Side-chain changes in a minibinder against Actinoplanes ADP-ribose pyrophosphatase

Binding an exposed patch of strands and loops means covering greasy side chains without stranding the backbone polar groups and charges between them. That is the problem posed by this site on ADP-ribose pyrophosphatase from Actinoplanes, approached here with a 66-residue minibinder. All structures and binding effects below, however plausible, are computed rather than measured.

Target sequence: MTRPVVGVGLILVDPEGRVLLGRRVKAGEAPTWCLPGGHVEGGETIEQAAAREAAEEAGIDGTRPEVIAIGVRTAGSGLTAAAVATWPGIPPRALEPDVLNDWGWYAPDDLPDPLYPPSAMSLTVWRGLPPPDGWRVYPVS

Starting binder: MDDDDDYEEVINSVLKHFFKILQKRDWSEEQIDAIREYLKEMKEYAEENGIEIDDFDFEDVFDLMD

Predicted starting complex, target first:
Amino acid sequence: MTRPVVGVGLILVDPEGRVLLGRRVKAGEAPTWCLPGGHVEGGETIEQAAAREAAEEAGIDGTRPEVIAIGVRTAGSGLTAAAVATWPGIPPRALEPDVLNDWGWYAPDDLPDPLYPPSAMSLTVWRGLPPPDGWRVYPVS
Amino acid sequence: MDDDDDYEEVINSVLKHFFKILQKRDWSEEQIDAIREYLKEMKEYAEENGIEIDDFDFEDVFDLMD
Repeated sequence: MTRPVVGVGLILVDPEGRVLLGRRVKAGEAPTWCLPGGHVEGGETIEQAAAREAAEEAGIDGTRPEVIAIGVRTAGSGLTAAAVATWPGIPPRALEPDVLNDWGWYAPDDLPDPLYPPSAMSLTVWRGLPPPDGWRVYPVS
Repeated sequence: MDDDDDYEEVINSVLKHFFKILQKRDWSEEQIDAIREYLKEMKEYAEENGIEIDDFDFEDVFDLMD
């Protein structure tokens, strides 16, 4: 019996319109760049999980995430919410460096490659582009 | 099995967002089917684990898809 996974990625936007991405590292996997985020845990909303993950992974407290879309994988049983918040001005830190490090700010037309697939889906939606293969995307508005 | 008894809040959060999404515009049959399939899995998990959903009923969301 497998609990359905609900994930969230947080698009933090700085005053110049850049977004925060870190280098996702895992043993046995090729590195990707990804948004702050993770699984939604019990006892919290999707928005609360996004804020919690930004604080835990990057040390960025005080975000106010808003969900802009839900992405559902076309194969398997994955769900990822895409959320957006204005960066509160706290410099990112690599607080979980064995998972996420090398935080950087990237312009939407010059994103690093490759992106972690849920992050790619989220950023595609935020940029107003068609959903990537493998996702059905449901914008909130 | 996860020991987290508060998974109902995760379900409620998902249901609230889909409720809003489905009210905003017309979706294709294929797009609706994908939502329905995911939510049925979530409902089955909740039933198998005795998780009660108090704020939003799965049926309220399913009704918007009909």

Substitutions are always in the binder, and each mutant is made from, and compared with, the best design so far.

1. With Y38F, the binder is predicted to bind about as before. In helix 2, Y38 hydrogen-bonds to the backbone of target V5 and rests against target S77 and L79. Phenylalanine gives up that bond but settles among target P4, V6, G78 and L79, which may compensate. The starting design stays.

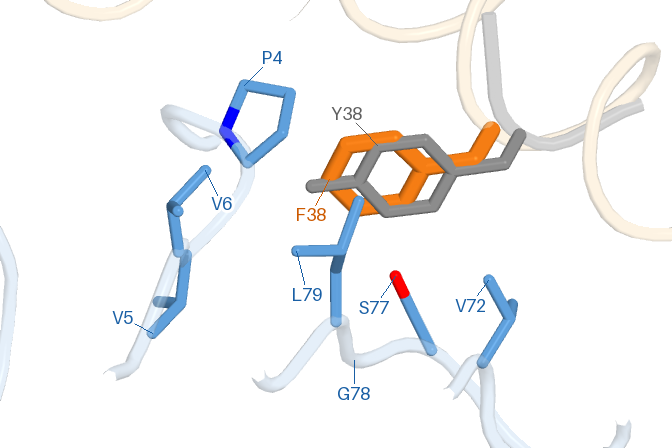
Y38F beside target P4, V5, V6 and L79, with the old side chain gray, the new one orange and target residues blue. These views use one predicted model apiece and draw its polar contacts as dashes; the text goes by what most predictions agree on, which may be fewer bonds.

2. The calculations predict that M1T+Y7D+S13R+R25I weakens binding greatly. The mutant has no reliable pose, so its contacts cannot be read. Beforehand, binder Y7 lies against target R3, and S13 fits against target T45 and I46, bonding to the latter's backbone; binder M1 and R25 hardly engage. Losing the ring or crowding the serine's site could be responsible, but neither is tested alone.

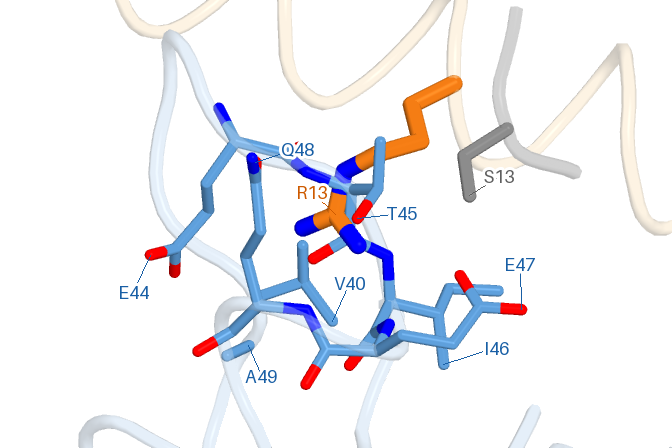
S13R near target T45, I46 and E47, with the mutant laid onto the earlier design's pose.

3. Given D4Y, the mutant is expected to roughly equal the starting design. Neither residue makes steady target contact from this loop position, so the added ring apparently has nothing to cover. It is not kept.

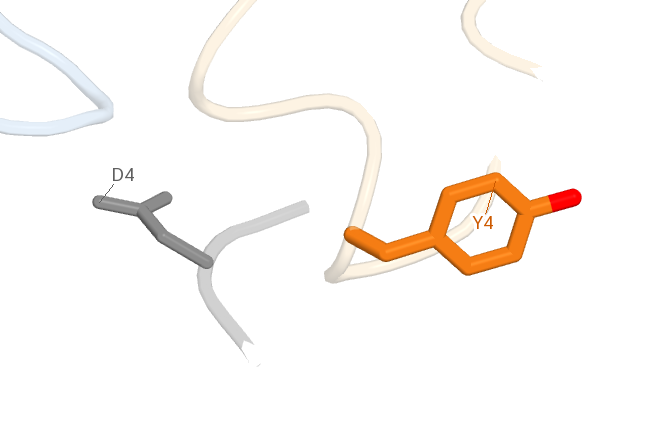
D4Y, with the old binder laid onto the new pose and no target residue close enough to draw.

4. V10L gives a binder predicted to bind less readily. Both side chains sit in helix 1 against target V6 and V40, but the mutant loses packing between binder S13 and target I46, and between binder Q31 and target Y138. Despite some gains elsewhere, this suggests that leucine is too long for a space valine already fills.

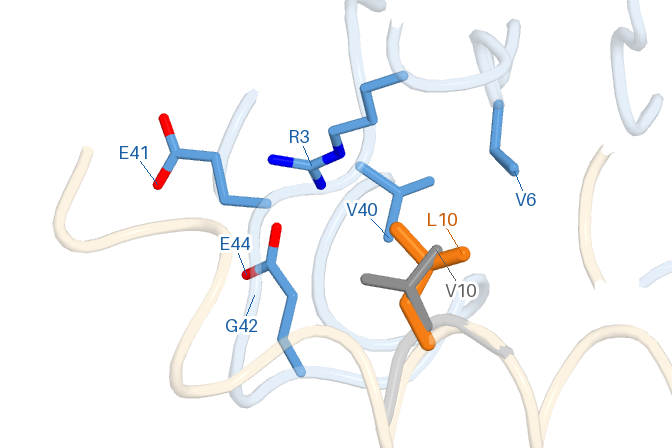
V10L next to target V6 and V40.

5. Y45D is computed to weaken binding sharply. Binder Y45 lies along the target's N-terminal stretch, M1 through P4. Aspartate bonds to the backbone of target R3 but no longer covers M1 or T2, and binder Y7 and E48 lose contacts in the same area. A short, charged group seems a poor replacement for a broad ring.

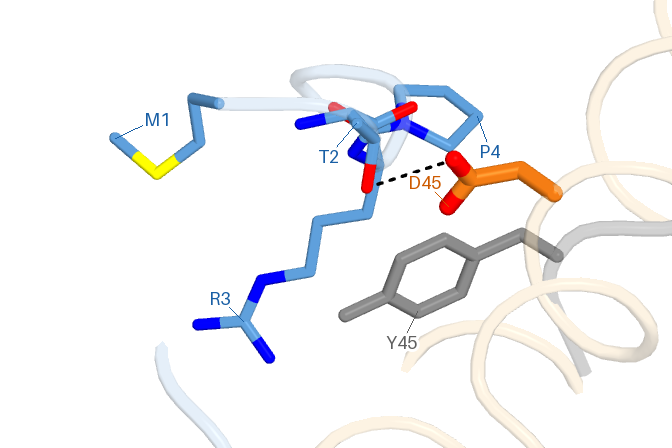
Y45D beside target M1, T2, R3 and P4.

6. With I35Y, the mutant is expected to fall far short of the starting design. Tyrosine still packs against target Y138 and adds a hydrogen bond through its own backbone, yet binder Q31 loses its packing on that residue and H17 leaves target I70. The extra bulk may disturb how both helices sit, though the contacts hardly explain so large a drop.

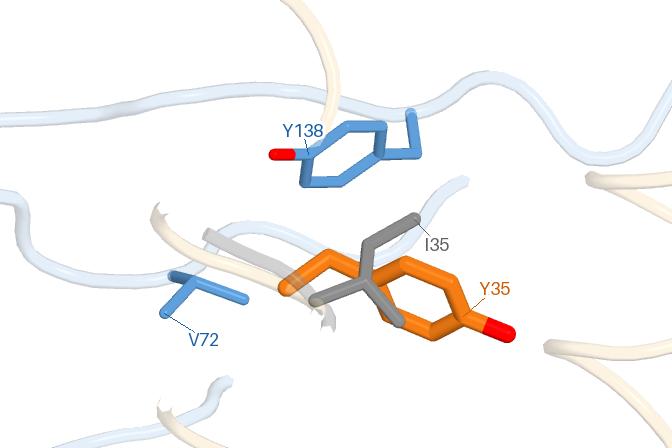
I35Y with target V72 and Y138.

7. Carrying A34T, the binder is predicted to bind more readily. Alanine only grazes target R136 and Y138. Threonine packs against target V72 and R136 and hydrogen-bonds to the arginine, while binder Y38 gains contact with target P4 and V72. A methyl and a hydroxyl plausibly suit this boundary between greasy and charged surface. This becomes the best design so far.

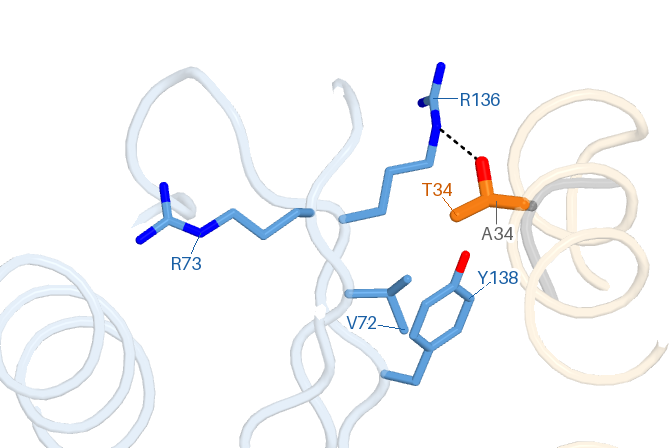
A34T among target V72, R136 and Y138.

8. The modelling has D6G+Y7W+E9V+H17Y strengthening binding. Like the histidine, binder Y17 bonds to target E47 and touches V67 and I70, but it also reaches target I46 and V140. Binder G6 retains the backbone bond to target G43, and W7 stays on target R3 without the bond to P4. Binder V9 keeps contact with target G43 and E44 while removing a negative charge beside that glutamate. Broader coverage and less repulsion could both help, but the credit cannot be divided. All four are carried forward.

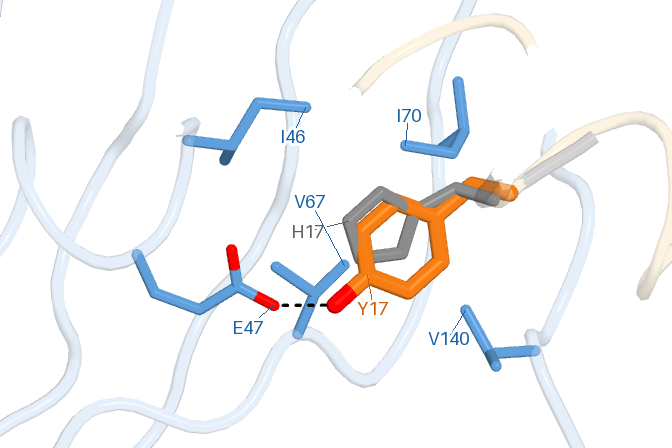
H17Y with target I46, E47, V67, I70 and V140.

9. Given V9L+Q31E+I35W+E48K, expected binding falls far below the best design so far. Binder L9 adds target T45, and W35 spreads onto target I70 and V72. Meanwhile binder F18 loses target I70 and L79, T34 loses its hydrogen bond, E31 stops packing on target Y138, and K48 lets go of target M1. Tryptophan may be displacing F18, echoing the trouble with tyrosine at 35, though any of the substitutions could contribute.

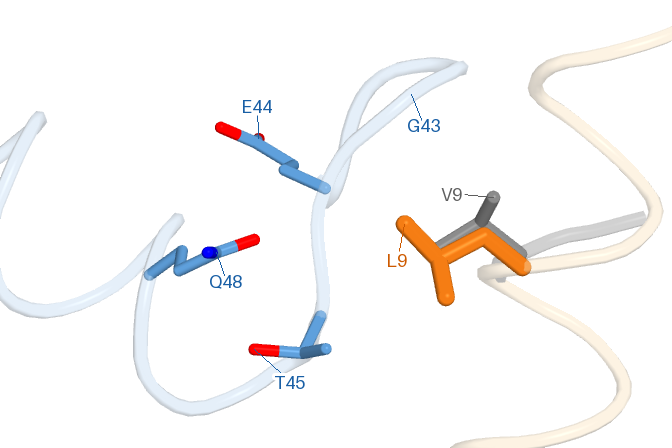
V9L near target G43, E44 and T45.

10. With E30N+Q31A+I35T+E44Y, the binder is predicted to bind less well. Binder N30 trades a salt bridge with target R136 for a backbone bond, A31 no longer packs on target Y138, and T34 slips off target V72 and R136. Binder T35 gains a bond to target Y138, and Y44 simply keeps contact with target M1. The weakened hold around the arginine is a plausible cause.

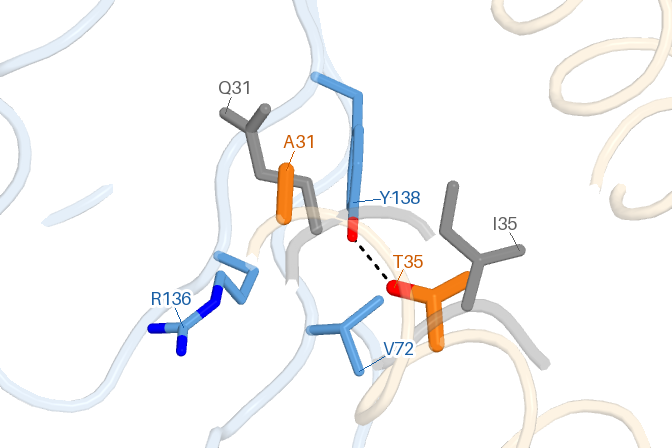
I35T and Q31A near target V72, R136 and Y138.

11. In the calculations, Y17L+F18R+I21M+Y45P weakens binding severely. No dependable pose emerges. The original residues at 17, 18 and 21 surround target I70, and Y45 covers the target's N-terminus. Putting a charge into that greasy cluster and a proline into helix 2 are both chemically risky, but their effects cannot be separated.

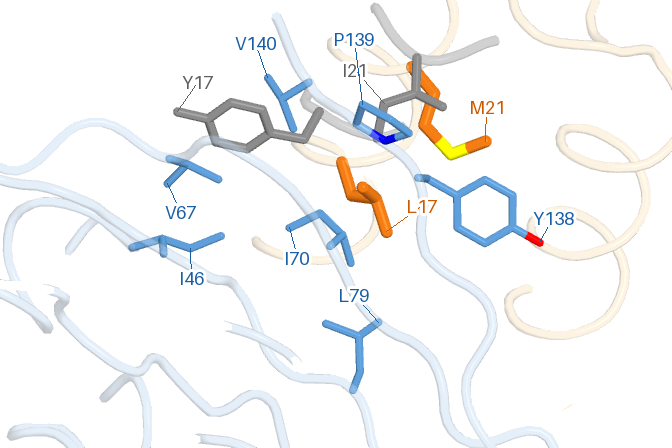
Y17L and I21M near target I46, I70, Y138 and V140.

12. Given W7F+W27L+Y38F+E44D, the mutant is expected to match the best design so far. Binder F7, L27 and D44 keep their predecessors' target partners, R3, Y138 and M1 respectively. Binder F38 again packs without the bond to target V5. Preserved packing probably explains the tie, and the set is not adopted.

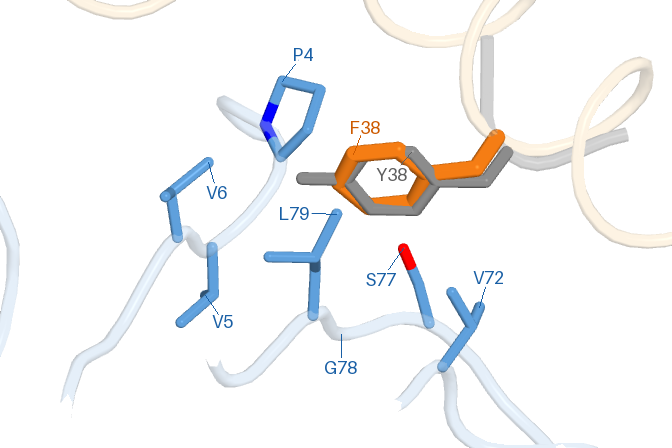
Y38F with target P4, V5, V72, G78 and L79.

13. Reverting with W7Y leaves predicted binding about where it was. Tyrosine lies against target R3 and restores the bond to the backbone of target P4, with no evident benefit. Tryptophan is therefore unlikely to account for the gain in mutant 8, though it stays in place.

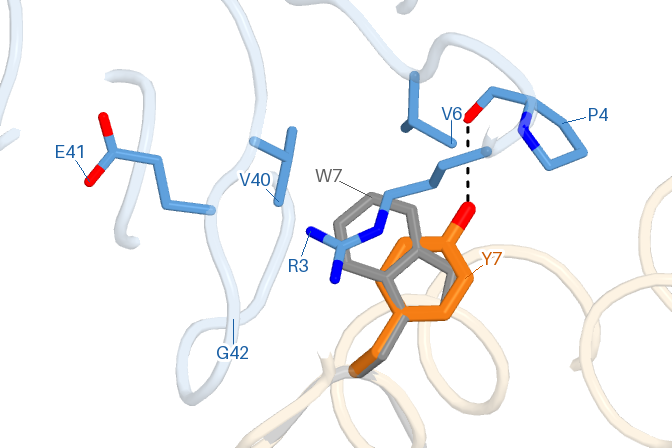
W7Y beside target R3 and P4.

14. F18L+K20D+E30H+Q31D is computed to weaken binding. Binder L18 only brushes target I70, whereas phenylalanine packs on both I70 and L79. Binder D31 takes over the salt bridge to target R136 that H30 cannot keep, but T34 loses its bond there. Position 20 has little contact either way. Relocating the acid apparently does not offset the combined losses.

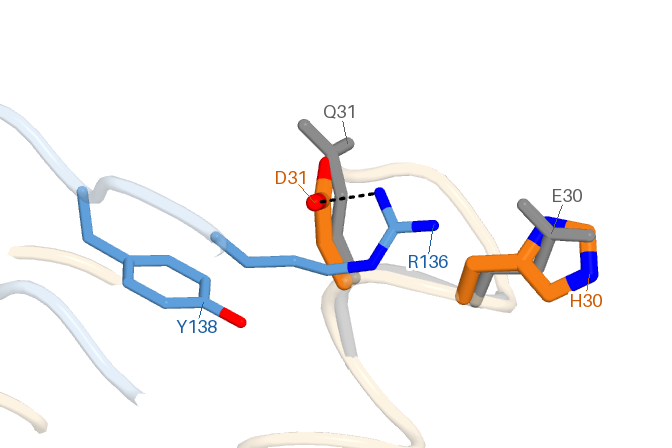
Q31D and E30H with target R136 and Y138.

15. With K40E, the mutant is expected to equal the best design so far. Neither side chain at this helix 2 position steadily touches the target, which probably explains why reversing the charge matters so little. Lysine stays.

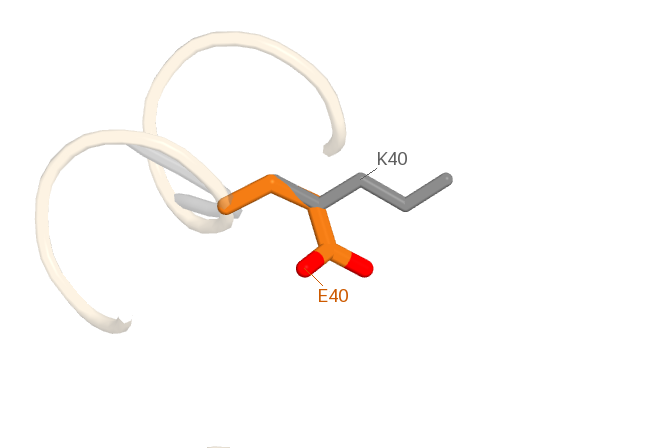
K40E, with no target residue near enough to draw.

16. Carrying D5K+W7F+Y38F+E41M, the binder is predicted to bind much as before. Position 5 remains barely in touch with the target, and binder F7 and F38 preserve their packing. Binder M41 exchanges a hydrogen bond to target S77 for packing on S77 and M1, seemingly an even trade. None is retained.

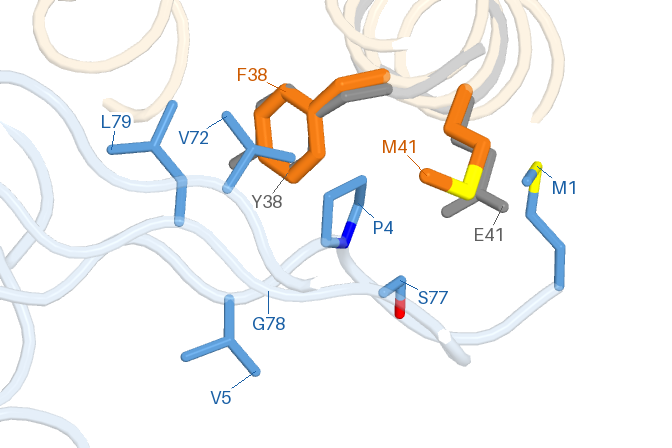
Y38F and E41M near target M1, P4, S77 and L79.

17. The calculations have Y38W weakening binding. Tryptophan touches target V6 and L79 but gives up P4, V72, G78 and the bond to V5. Since phenylalanine also lacks that bond and is tolerated, the likelier problem is the fit of the larger ring.

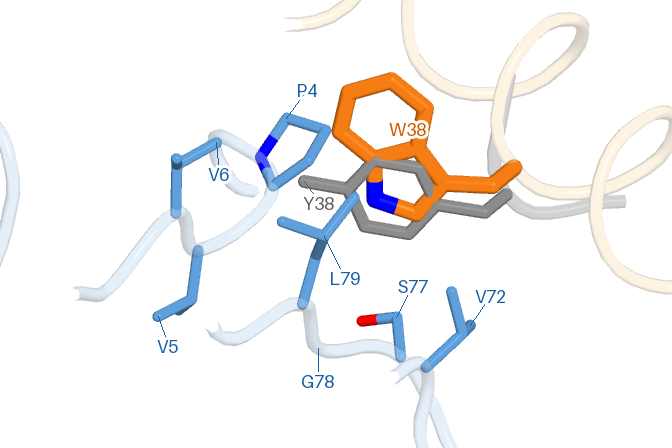
Y38W among target P4, V6, V72, G78 and L79.

The best design overall is mutant 8, which carries D6G+Y7W+E9V+H17Y+A34T. It has a confidently modelled interface and is predicted to bind far better than the start.

Final binder: MDDDDGWEVVINSVLKYFFKILQKRDWSEEQIDTIREYLKEMKEYAEENGIEIDDFDFEDVFDLMD

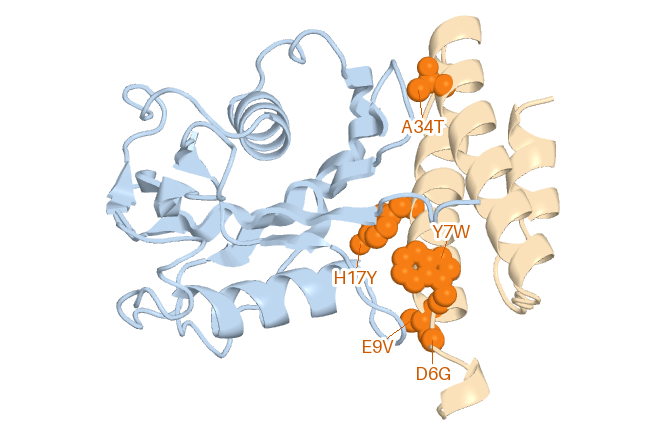
The final complex, with the target pale blue, the binder pale orange and side chains that differ from the start as orange spheres.

For this target, the predictions favor close-fitting nonpolar coverage with polar groups at its edges. In binder helix 1, that means valine at 10 against target V6 and V40, and Y17, F18 and I21 around target I70, with Y17 also bonding to target E47. Small residues at 6, 9 and 13 suit the stretch from target G43 to I46. Support for these, apart from position 10, comes from grouped substitutions. Any of tyrosine, tryptophan or phenylalanine appears to serve at binder position 7.

In helix 2, the predictions favor threonine at 34 between target V72 and R136, isoleucine at 35 against target Y138, tyrosine or phenylalanine at 38, and tyrosine at 45 along the target's N-terminus. Binder E30 and Q31 look worth keeping, less certainly, while positions 4 and 40 tolerate the changes tried. They argue against extra bulk at 10, 35 or 38, aspartate at 45, and new contacts that come at the expense of a neighbor's fit.